The starting design was a nanobody modelled against a largely helical patch of the acyl carrier protein phosphodiesterase from Chamaesiphon.

Target sequence: MNWLAHILLSEPTVENRLGNLLGDLVKGKELDGLDIPLRRGVDRHYAIDKFTDTHPIFRISKHRIDKQYSKFAGILIDVIYDHFLVKNWSLYSDTIFTAFTAEISSSFRDYSGEIPQSARAVIDRMINGDWLNSYRYLSGVETALQRIDYRIAVRMGDRIKLVDAMPILEREYLSLDRDFNLFFPQLQHHILHWNNPLLGGVPNGRGG

Starting nanobody: EVQLVESGGGLVQAGGSLRLSCVASGITVGTAILAWYRQPPGNERDWVATIVEEIEDAADSVKGRFTVSRDNAKNTLYLQMNSLEPEDTATYYCWDFKKEIWGQGTLVTVSS

The two are predicted to dock like this:
Amino acid sequence: MNWLAHILLSEPTVENRLGNLLGDLVKGKELDGLDIPLRRGVDRHYAIDKFTDTHPIFRISKHRIDKQYSKFAGILIDVIYDHFLVKNWSLYSDTIFTAFTAEISSSFRDYSGEIPQSARAVIDRMINGDWLNSYRYLSGVETALQRIDYRIAVRMGDRIKLVDAMPILEREYLSLDRDFNLFFPQLQHHILHWNNPLLGGVPNGRGG
Amino acid sequence: EVQLVESGGGLVQAGGSLRLSCVASGITVGTAILAWYRQPPGNERDWVATIVEEIEDAADSVKGRFTVSRDNAKNTLYLQMNSLEPEDTATYYCWDFKKEIWGQGTLVTVSS
Repeated sequence: MNWLAHILLSEPTVENRLGNLLGDLVKGKELDGLDIPLRRGVDRHYAIDKFTDTHPIFRISKHRIDKQYSKFAGILIDVIYDHFLVKNWSLYSDTIFTAFTAEISSSFRDYSGEIPQSARAVIDRMINGDWLNSYRYLSGVETALQRIDYRIAVRMGDRIKLVDAMPILEREYLSLDRDFNLFFPQLQHHILHWNNPLLGGVPNGRGG
Repeated sequence: EVQLVESGGGLVQAGGSLRLSCVASGITVGTAILAWYRQPPGNERDWVATIVEEIEDAADSVKGRFTVSRDNAKNTLYLQMNSLEPEDTATYYCWDFKKEIWGQGTLVTVSS
């Protein structure tokens, strides 16, 4: 799943929501150095992605993507699914979408705890660029794919143009929207009942 | 009322084949979003195969051995299971993603 879905599926605390985004931004020893509340969000991020990547409907959505993009089909579906989350917002949240994104931006801006500087820079760009609200439109999906293309090129040195898959996403729009609405309730139910065996409320562990 | 009724389970030797059937009523198999799941003894239900429109997919553990298909005239979903292994021993269930209902299940036992 992409960042809007990860934030919505988080516990309603700034640390859980930030920690969930850090699952994409932090690895190795930086992960081990996170405060427990943030680490719980990271573990929740991994649980969301594990359920998503193995889910039969999510796999069907990936199969709708042309073979030339098959290695990146998961990324393409993750991004368009955030658009469908906004499009169908009233089915999945009791909040008003713009009120929710304003709450997220305010809470992330006011957060004074420690996170890795590179991750803080990306989160600040997300807030200042109003990325979450942009998913309301397909132009926001296009912009998100352009950001991912840049990040892939910097990290891997290769030039991959996921943004050129936009016509495929438009062709498959109605089928992908239906897939999302069958998939997302199952993800919500799973994550609502998810228990972190490593960091949960176990009395002899690191309590939260 | 929506019902899914599985059949075709039984005892089979390793390397053998079975075809499971899921007869549906109250829904149209041709437009439904249906899957096969299985529950090995003492374990959780695992996804096996899904069919949506013209797209079919199977779990990596059964890919190439199991094939999902449907017959719209009979309103029936099929699971063709080939090259069966003892670890395929499970109760097999039909699932409708839209209606969120299970069939009763059919037991498959694969002997070595």

Residues were numbered sequentially along each chain, not by an antibody convention. All structures and binding outcomes were computational estimates, and none was measured.

CDR2 supplied most of the initial contacts. Its V52 and I55 lay against target I60, with I55 also reaching H63 and R64. Binder E53 formed salt bridges with target R64 and R178, while binder D57 paired with target R59 and hydrogen-bonded to H63. In CDR3, F97 rested on target P56, I57 and Q186. Framework W47 covered target P56 and R59, and I33 of CDR1 met target R178 and L182. Each candidate was built from, and compared with, the best design so far, termed the incumbent.

The variant carrying V52L and I55F was predicted to lose much of the incumbent's binding strength. Both CDR2 residues had contacted target I60, and the enlarged pair could not be placed reliably. Crowding against the helix was plausible, but neither edit could be blamed individually.

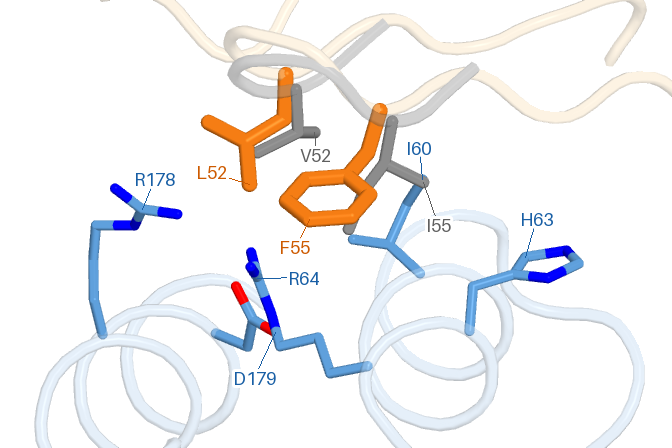
V52L and I55F overlaid on the earlier pose near target I60, H63 and R64, with old side chains gray, new ones orange and target residues blue. Throughout, dashed lines are the polar contacts of just the one model drawn; the text follows the consensus of the predictions, so the two can differ.

E53L appeared strongly unfavorable to predicted binding. Leucine could not replace the salt bridges to target R64 and R178, and the model found no dependable pose, suggesting that these arginines needed an acidic partner.

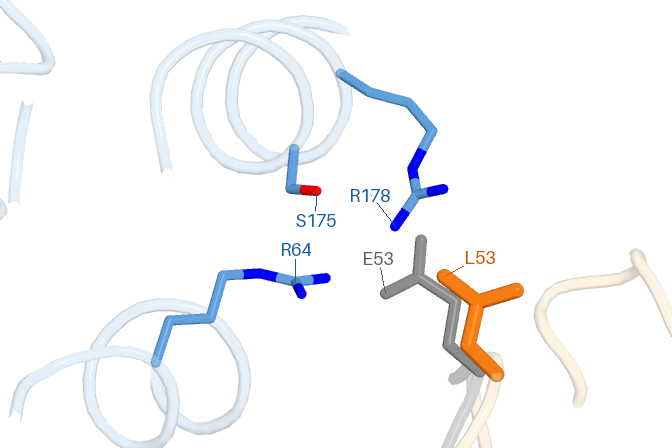
E53L overlaid on the earlier pose, with target R64, S175 and R178.

T50L, in CDR2, disfavored computed binding. Threonine had only grazed target P56 and I60, and the leucine variant's placement was uncertain. The light contact may have concealed a space too tight for a larger residue.

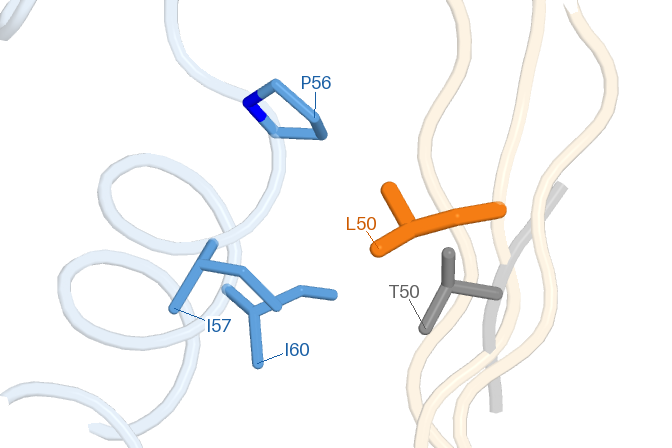
T50L with target P56, I57 and I60.

The modelled interaction of the D57N variant was far weaker than the incumbent's. Aspartate had engaged both target R59 and H63, whereas asparagine yielded no reliable pose. Because the two side chains are similar in size, the lost charge was the likely cause.

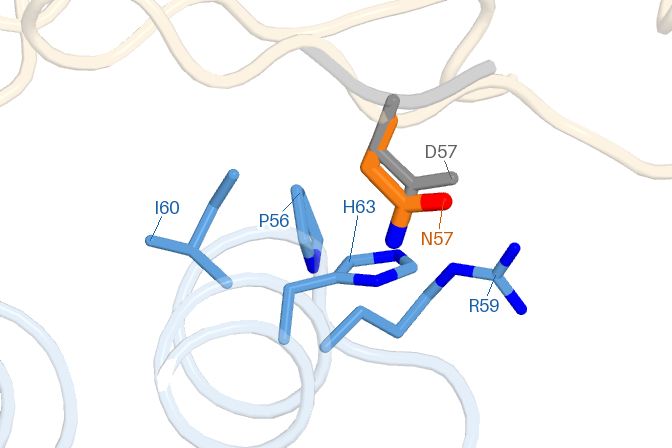
D57N overlaid on the earlier pose, with target P56, R59, I60 and H63.

Together, D57S and F97I seemed highly detrimental to predicted binding. The edits removed the charge facing target R59 and the ring lying on target P56 and I57, leaving the pose unresolved. Given the D57N result, the charge loss might have sufficed.

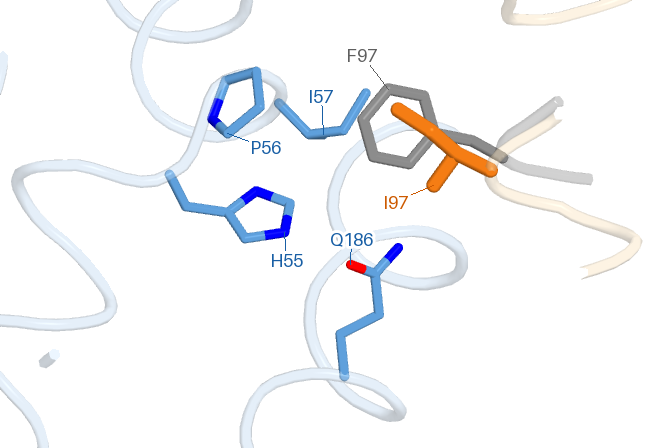
F97I overlaid on the earlier pose, with target H55, P56, I57 and Q186.

A58Y with K99N favored computed binding, and both edits were carried forward. In CDR2, the backbone hydrogen bond from A58 to target R59 gave way to a faint tyrosine contact. CDR3 position 99 made no stable contact before or after, while binder I33 newly reached target I57. These contacts did not clearly explain the gain, and neither edit was isolated.

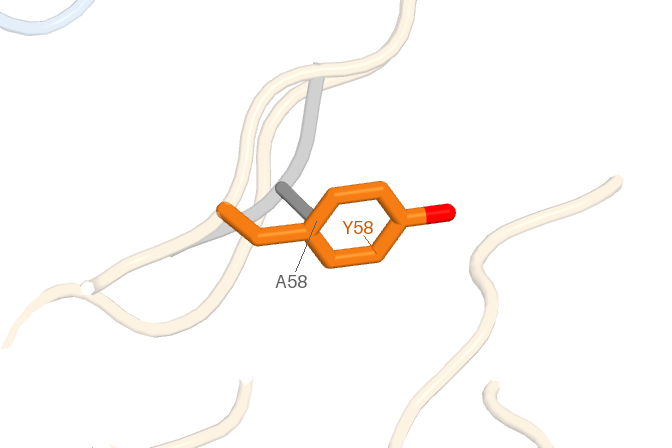
A58Y, with no target residue near enough to be drawn.

The K98A candidate was predicted to gain strength and became the incumbent. This CDR3 lysine had leaned on target L182, which alanine scarcely reached, and binder E53 lost its salt bridge to target R178. The gain despite these losses may have reflected removal of a positive charge near an arginine-rich surface.

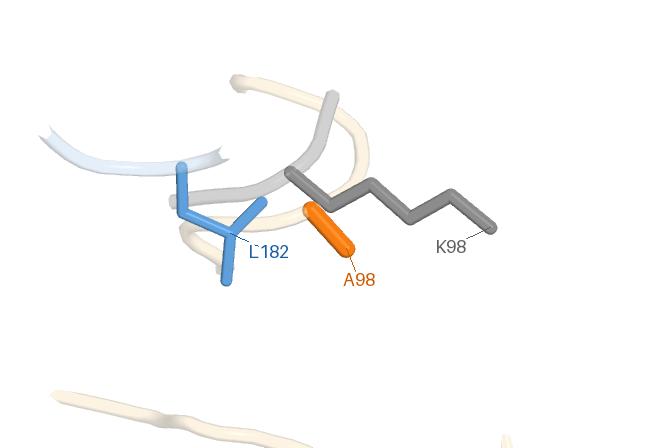
K98A with target L182.

I33A also appeared favorable to modelled binding and was retained. Isoleucine had pressed against target I57 and R178, whereas alanine only brushed these and L182. Binder E53 gained a hydrogen bond to target S175, and F97 reached target H55, suggesting that less bulk in CDR1 let the neighboring loops settle better.

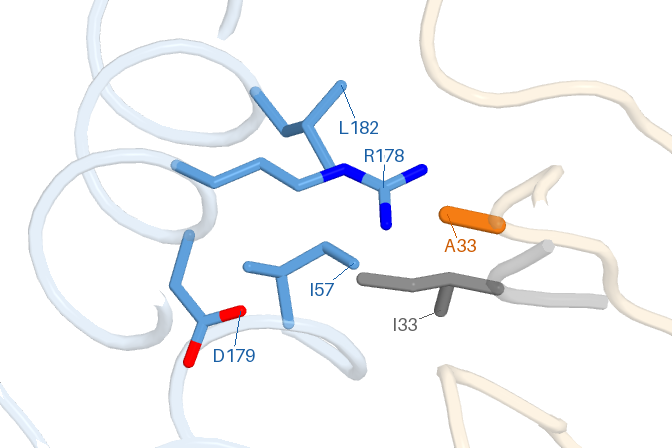
I33A with target I57, R178, D179 and L182.

F97N sharply disfavored predicted binding. Phenylalanine had covered target H55, P56 and I57, and the asparagine variant could not be positioned with confidence. A small polar amide was probably a poor match for this largely nonpolar patch.

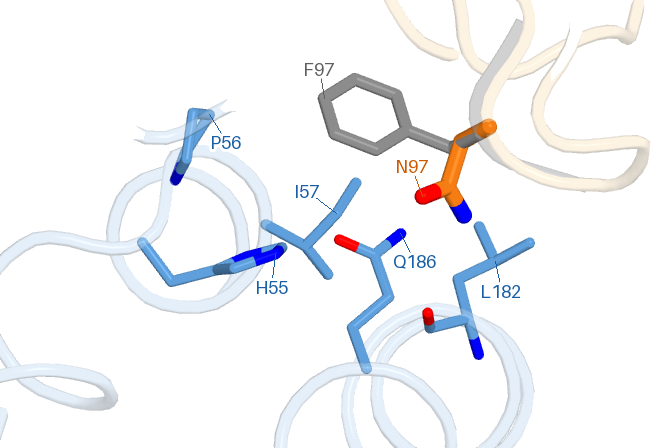
F97N overlaid on the earlier pose, with target H55, P56, I57, L182 and Q186.

The E53D variant roughly kept the incumbent's computed strength and was not adopted. Aspartate preserved the salt bridge to target R64 and exchanged the S175 hydrogen bond for a bridge to R178, while binder T31 lost its backbone hydrogen bond to R178. Charge seemed to matter more here than length.

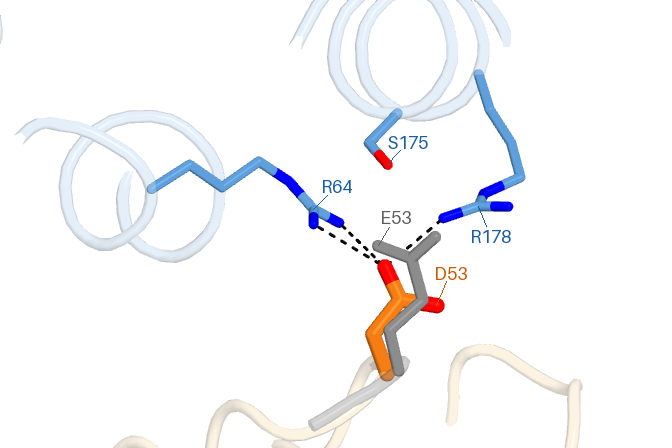
E53D with target R64, S175 and R178.

F97H was predicted to be markedly unfavorable. The contacts with target H55, P56 and I57 gave way to an uncertain pose. Histidine retained a ring but was more polar, implying that aromatic character alone was insufficient.

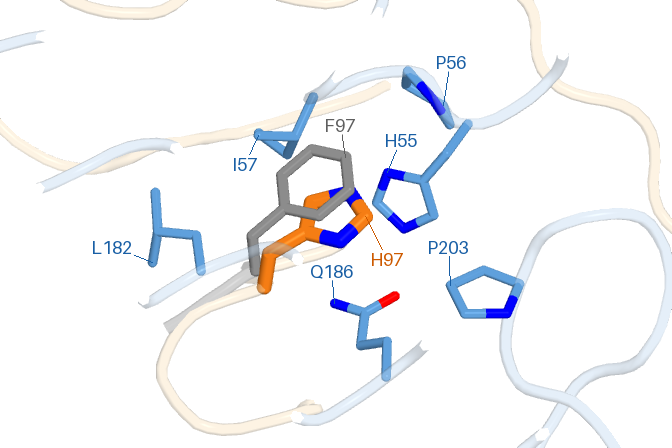
F97H overlaid on the earlier pose, with target H55, P56, I57, L182, Q186 and P203.

I55S reduced modelled binding. Serine still touched target I60 but no longer reached H63 or R64, and binder D57 lost its close packing against target R59 and its hydrogen bond to H63. New contacts from binder A33 to target L182 and from E53 to R178 did not compensate. Isoleucine probably both covered the helix and supported the nearby aspartate.

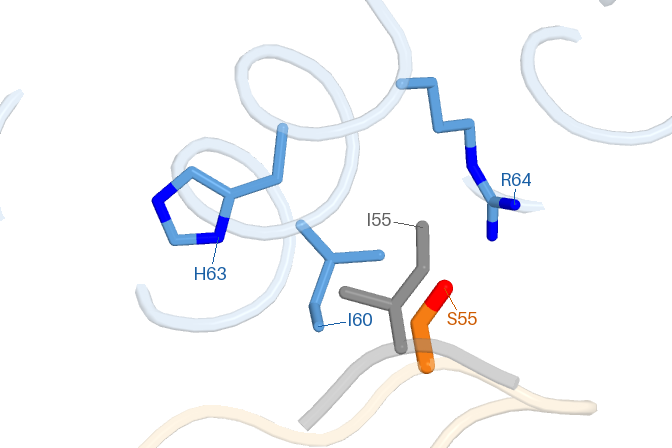
I55S with target I60, H63 and R64.

The T31D variant was computed to bind about as strongly as the incumbent, which was kept. This CDR1 position hydrogen-bonded to target R178 through the backbone in both designs, which may explain why the side chain mattered little. Binder Y58 gained a backbone hydrogen bond to target R59 without evident benefit.

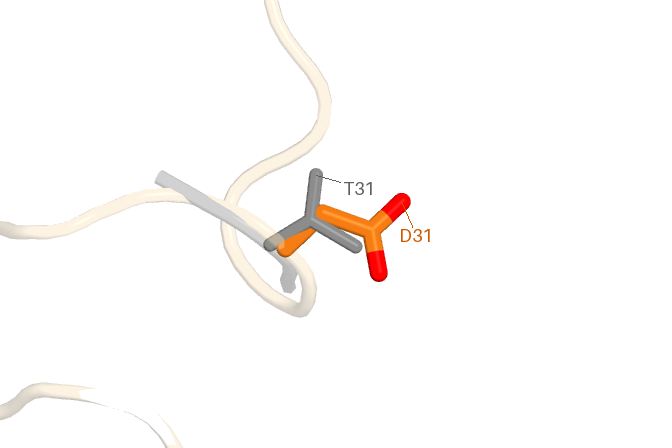
T31D, with no target residue near enough to be drawn.

V52Y with F97I seemed inconsequential for predicted binding, and neither was retained. Tyrosine maintained contact with target I60. Isoleucine lost target H55 but still covered P56 and I57, and formed a backbone hydrogen bond to Q186. Elsewhere, binder W95 replaced W47 against target P56, E100 reached Q186, and E53 traded S175 for R178, while T31 lost its bond to R178. At least in this pairing, an aliphatic residue could serve at position 97, and position 52 tolerated bulk.

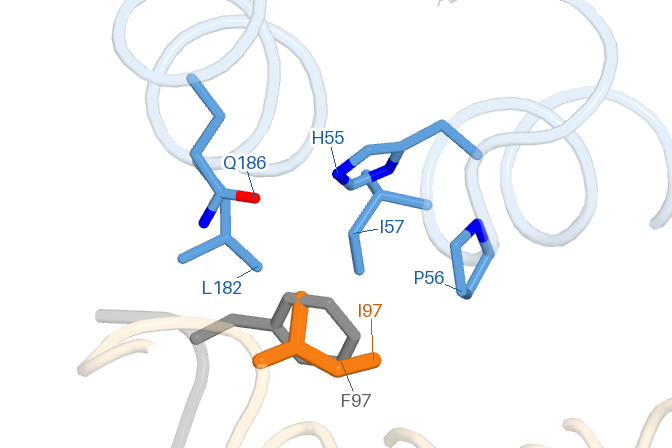
F97I with target H55, P56, I57, L182 and Q186.

I55F with F97N strongly disfavored computed binding. The original residues had spanned target I60, H63 and R64 and the patch around P56, and their replacements gave no trustworthy pose. F97N alone had caused a large loss, so the effect of I55F remained unknown.

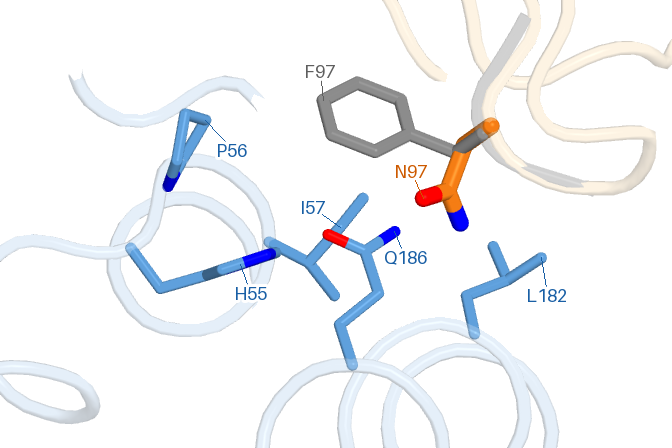
F97N overlaid on the earlier pose, with target H55, P56, I57, L182 and Q186.

Placed in the current incumbent, E53L again lost much predicted strength. The salt bridge to target R64 and hydrogen bond to S175 disappeared, leucine found no lasting contact, and the binder shifted. Alongside the tolerance of aspartate, this pointed to a need for negative charge.

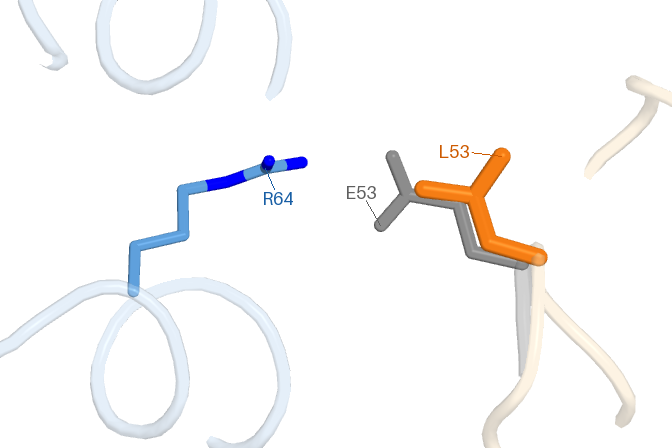
E53L near target R64, with the old binder overlaid on the new pose.

A98Q appeared neutral for modelled binding and was not carried forward. Glutamine restored the contact with target L182 that alanine had nearly lost. That contact evidently added little, consistent with charge having been the drawback of lysine.

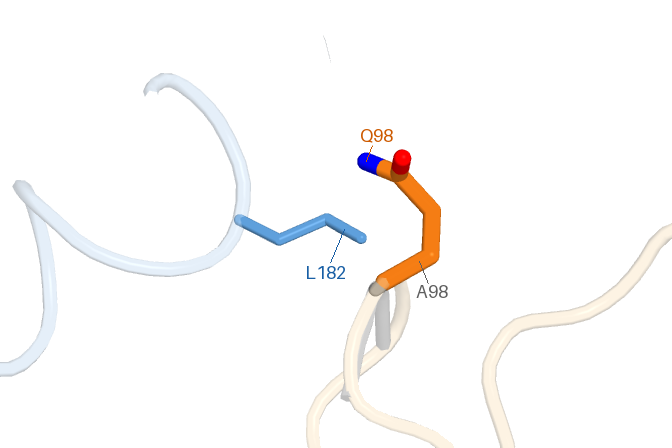
A98Q with target L182.

D57G greatly weakened predicted binding. The salt bridge to target R59 and hydrogen bond to H63 were lost, and glycine merely skimmed target I60 in a different pose. The aspartate probably helped fix the binder's orientation.

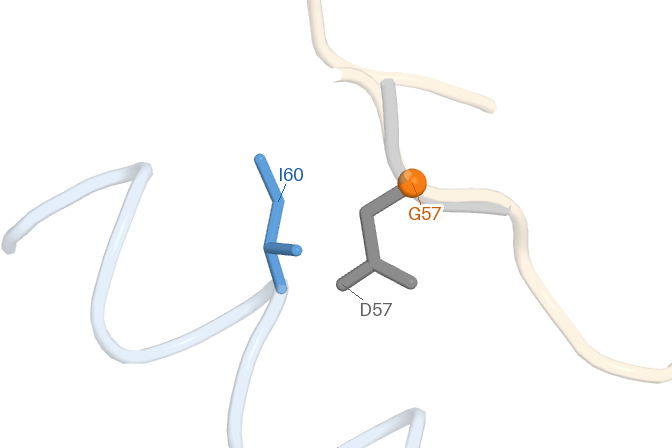
D57G near target I60, with the old binder overlaid on the new pose.

The best design overall carried I33A, A58Y, K98A and K99N. It was predicted to bind far better than the start, with a confidently modelled interface that also placed binder T50 against target I60 and framework W102 against target G207.

Final nanobody: EVQLVESGGGLVQAGGSLRLSCVASGITVGTAALAWYRQPPGNERDWVATIVEEIEDYADSVKGRFTVSRDNAKNTLYLQMNSLEPEDTATYYCWDFANEIWGQGTLVTVSS

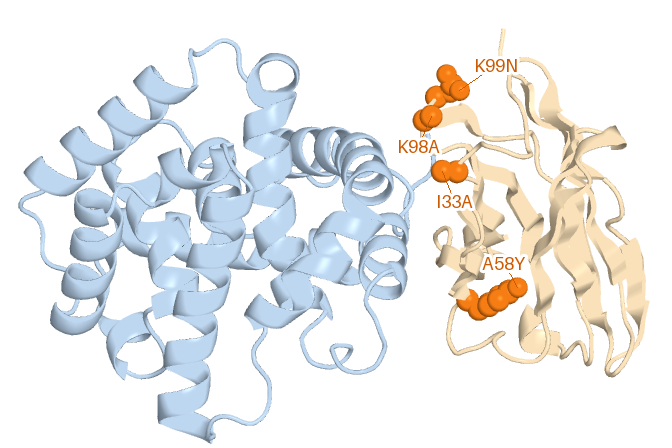
The final complex, with the target pale blue, the binder pale orange and side chains differing from the start as orange spheres.

The predictions favored a binder that met the target's basic residues with acids and its nonpolar patches with hydrophobic side chains. In CDR2, they favored aspartate at position 57 opposite target R59 and H63, glutamate or aspartate at 53 opposite R64, and isoleucine at 55 across I60, H63 and R64. Binder position 97 was best served by a hydrophobic residue over target P56 and I57, either phenylalanine or, together with V52Y, isoleucine. Near target L182, alanine was preferred to isoleucine at binder position 33, and an uncharged residue to lysine at 98. The changes to avoid, by these predictions, were neutralizing either CDR2 acid, placing a polar residue at 97, shrinking 55 to serine and enlarging 50 to leucine.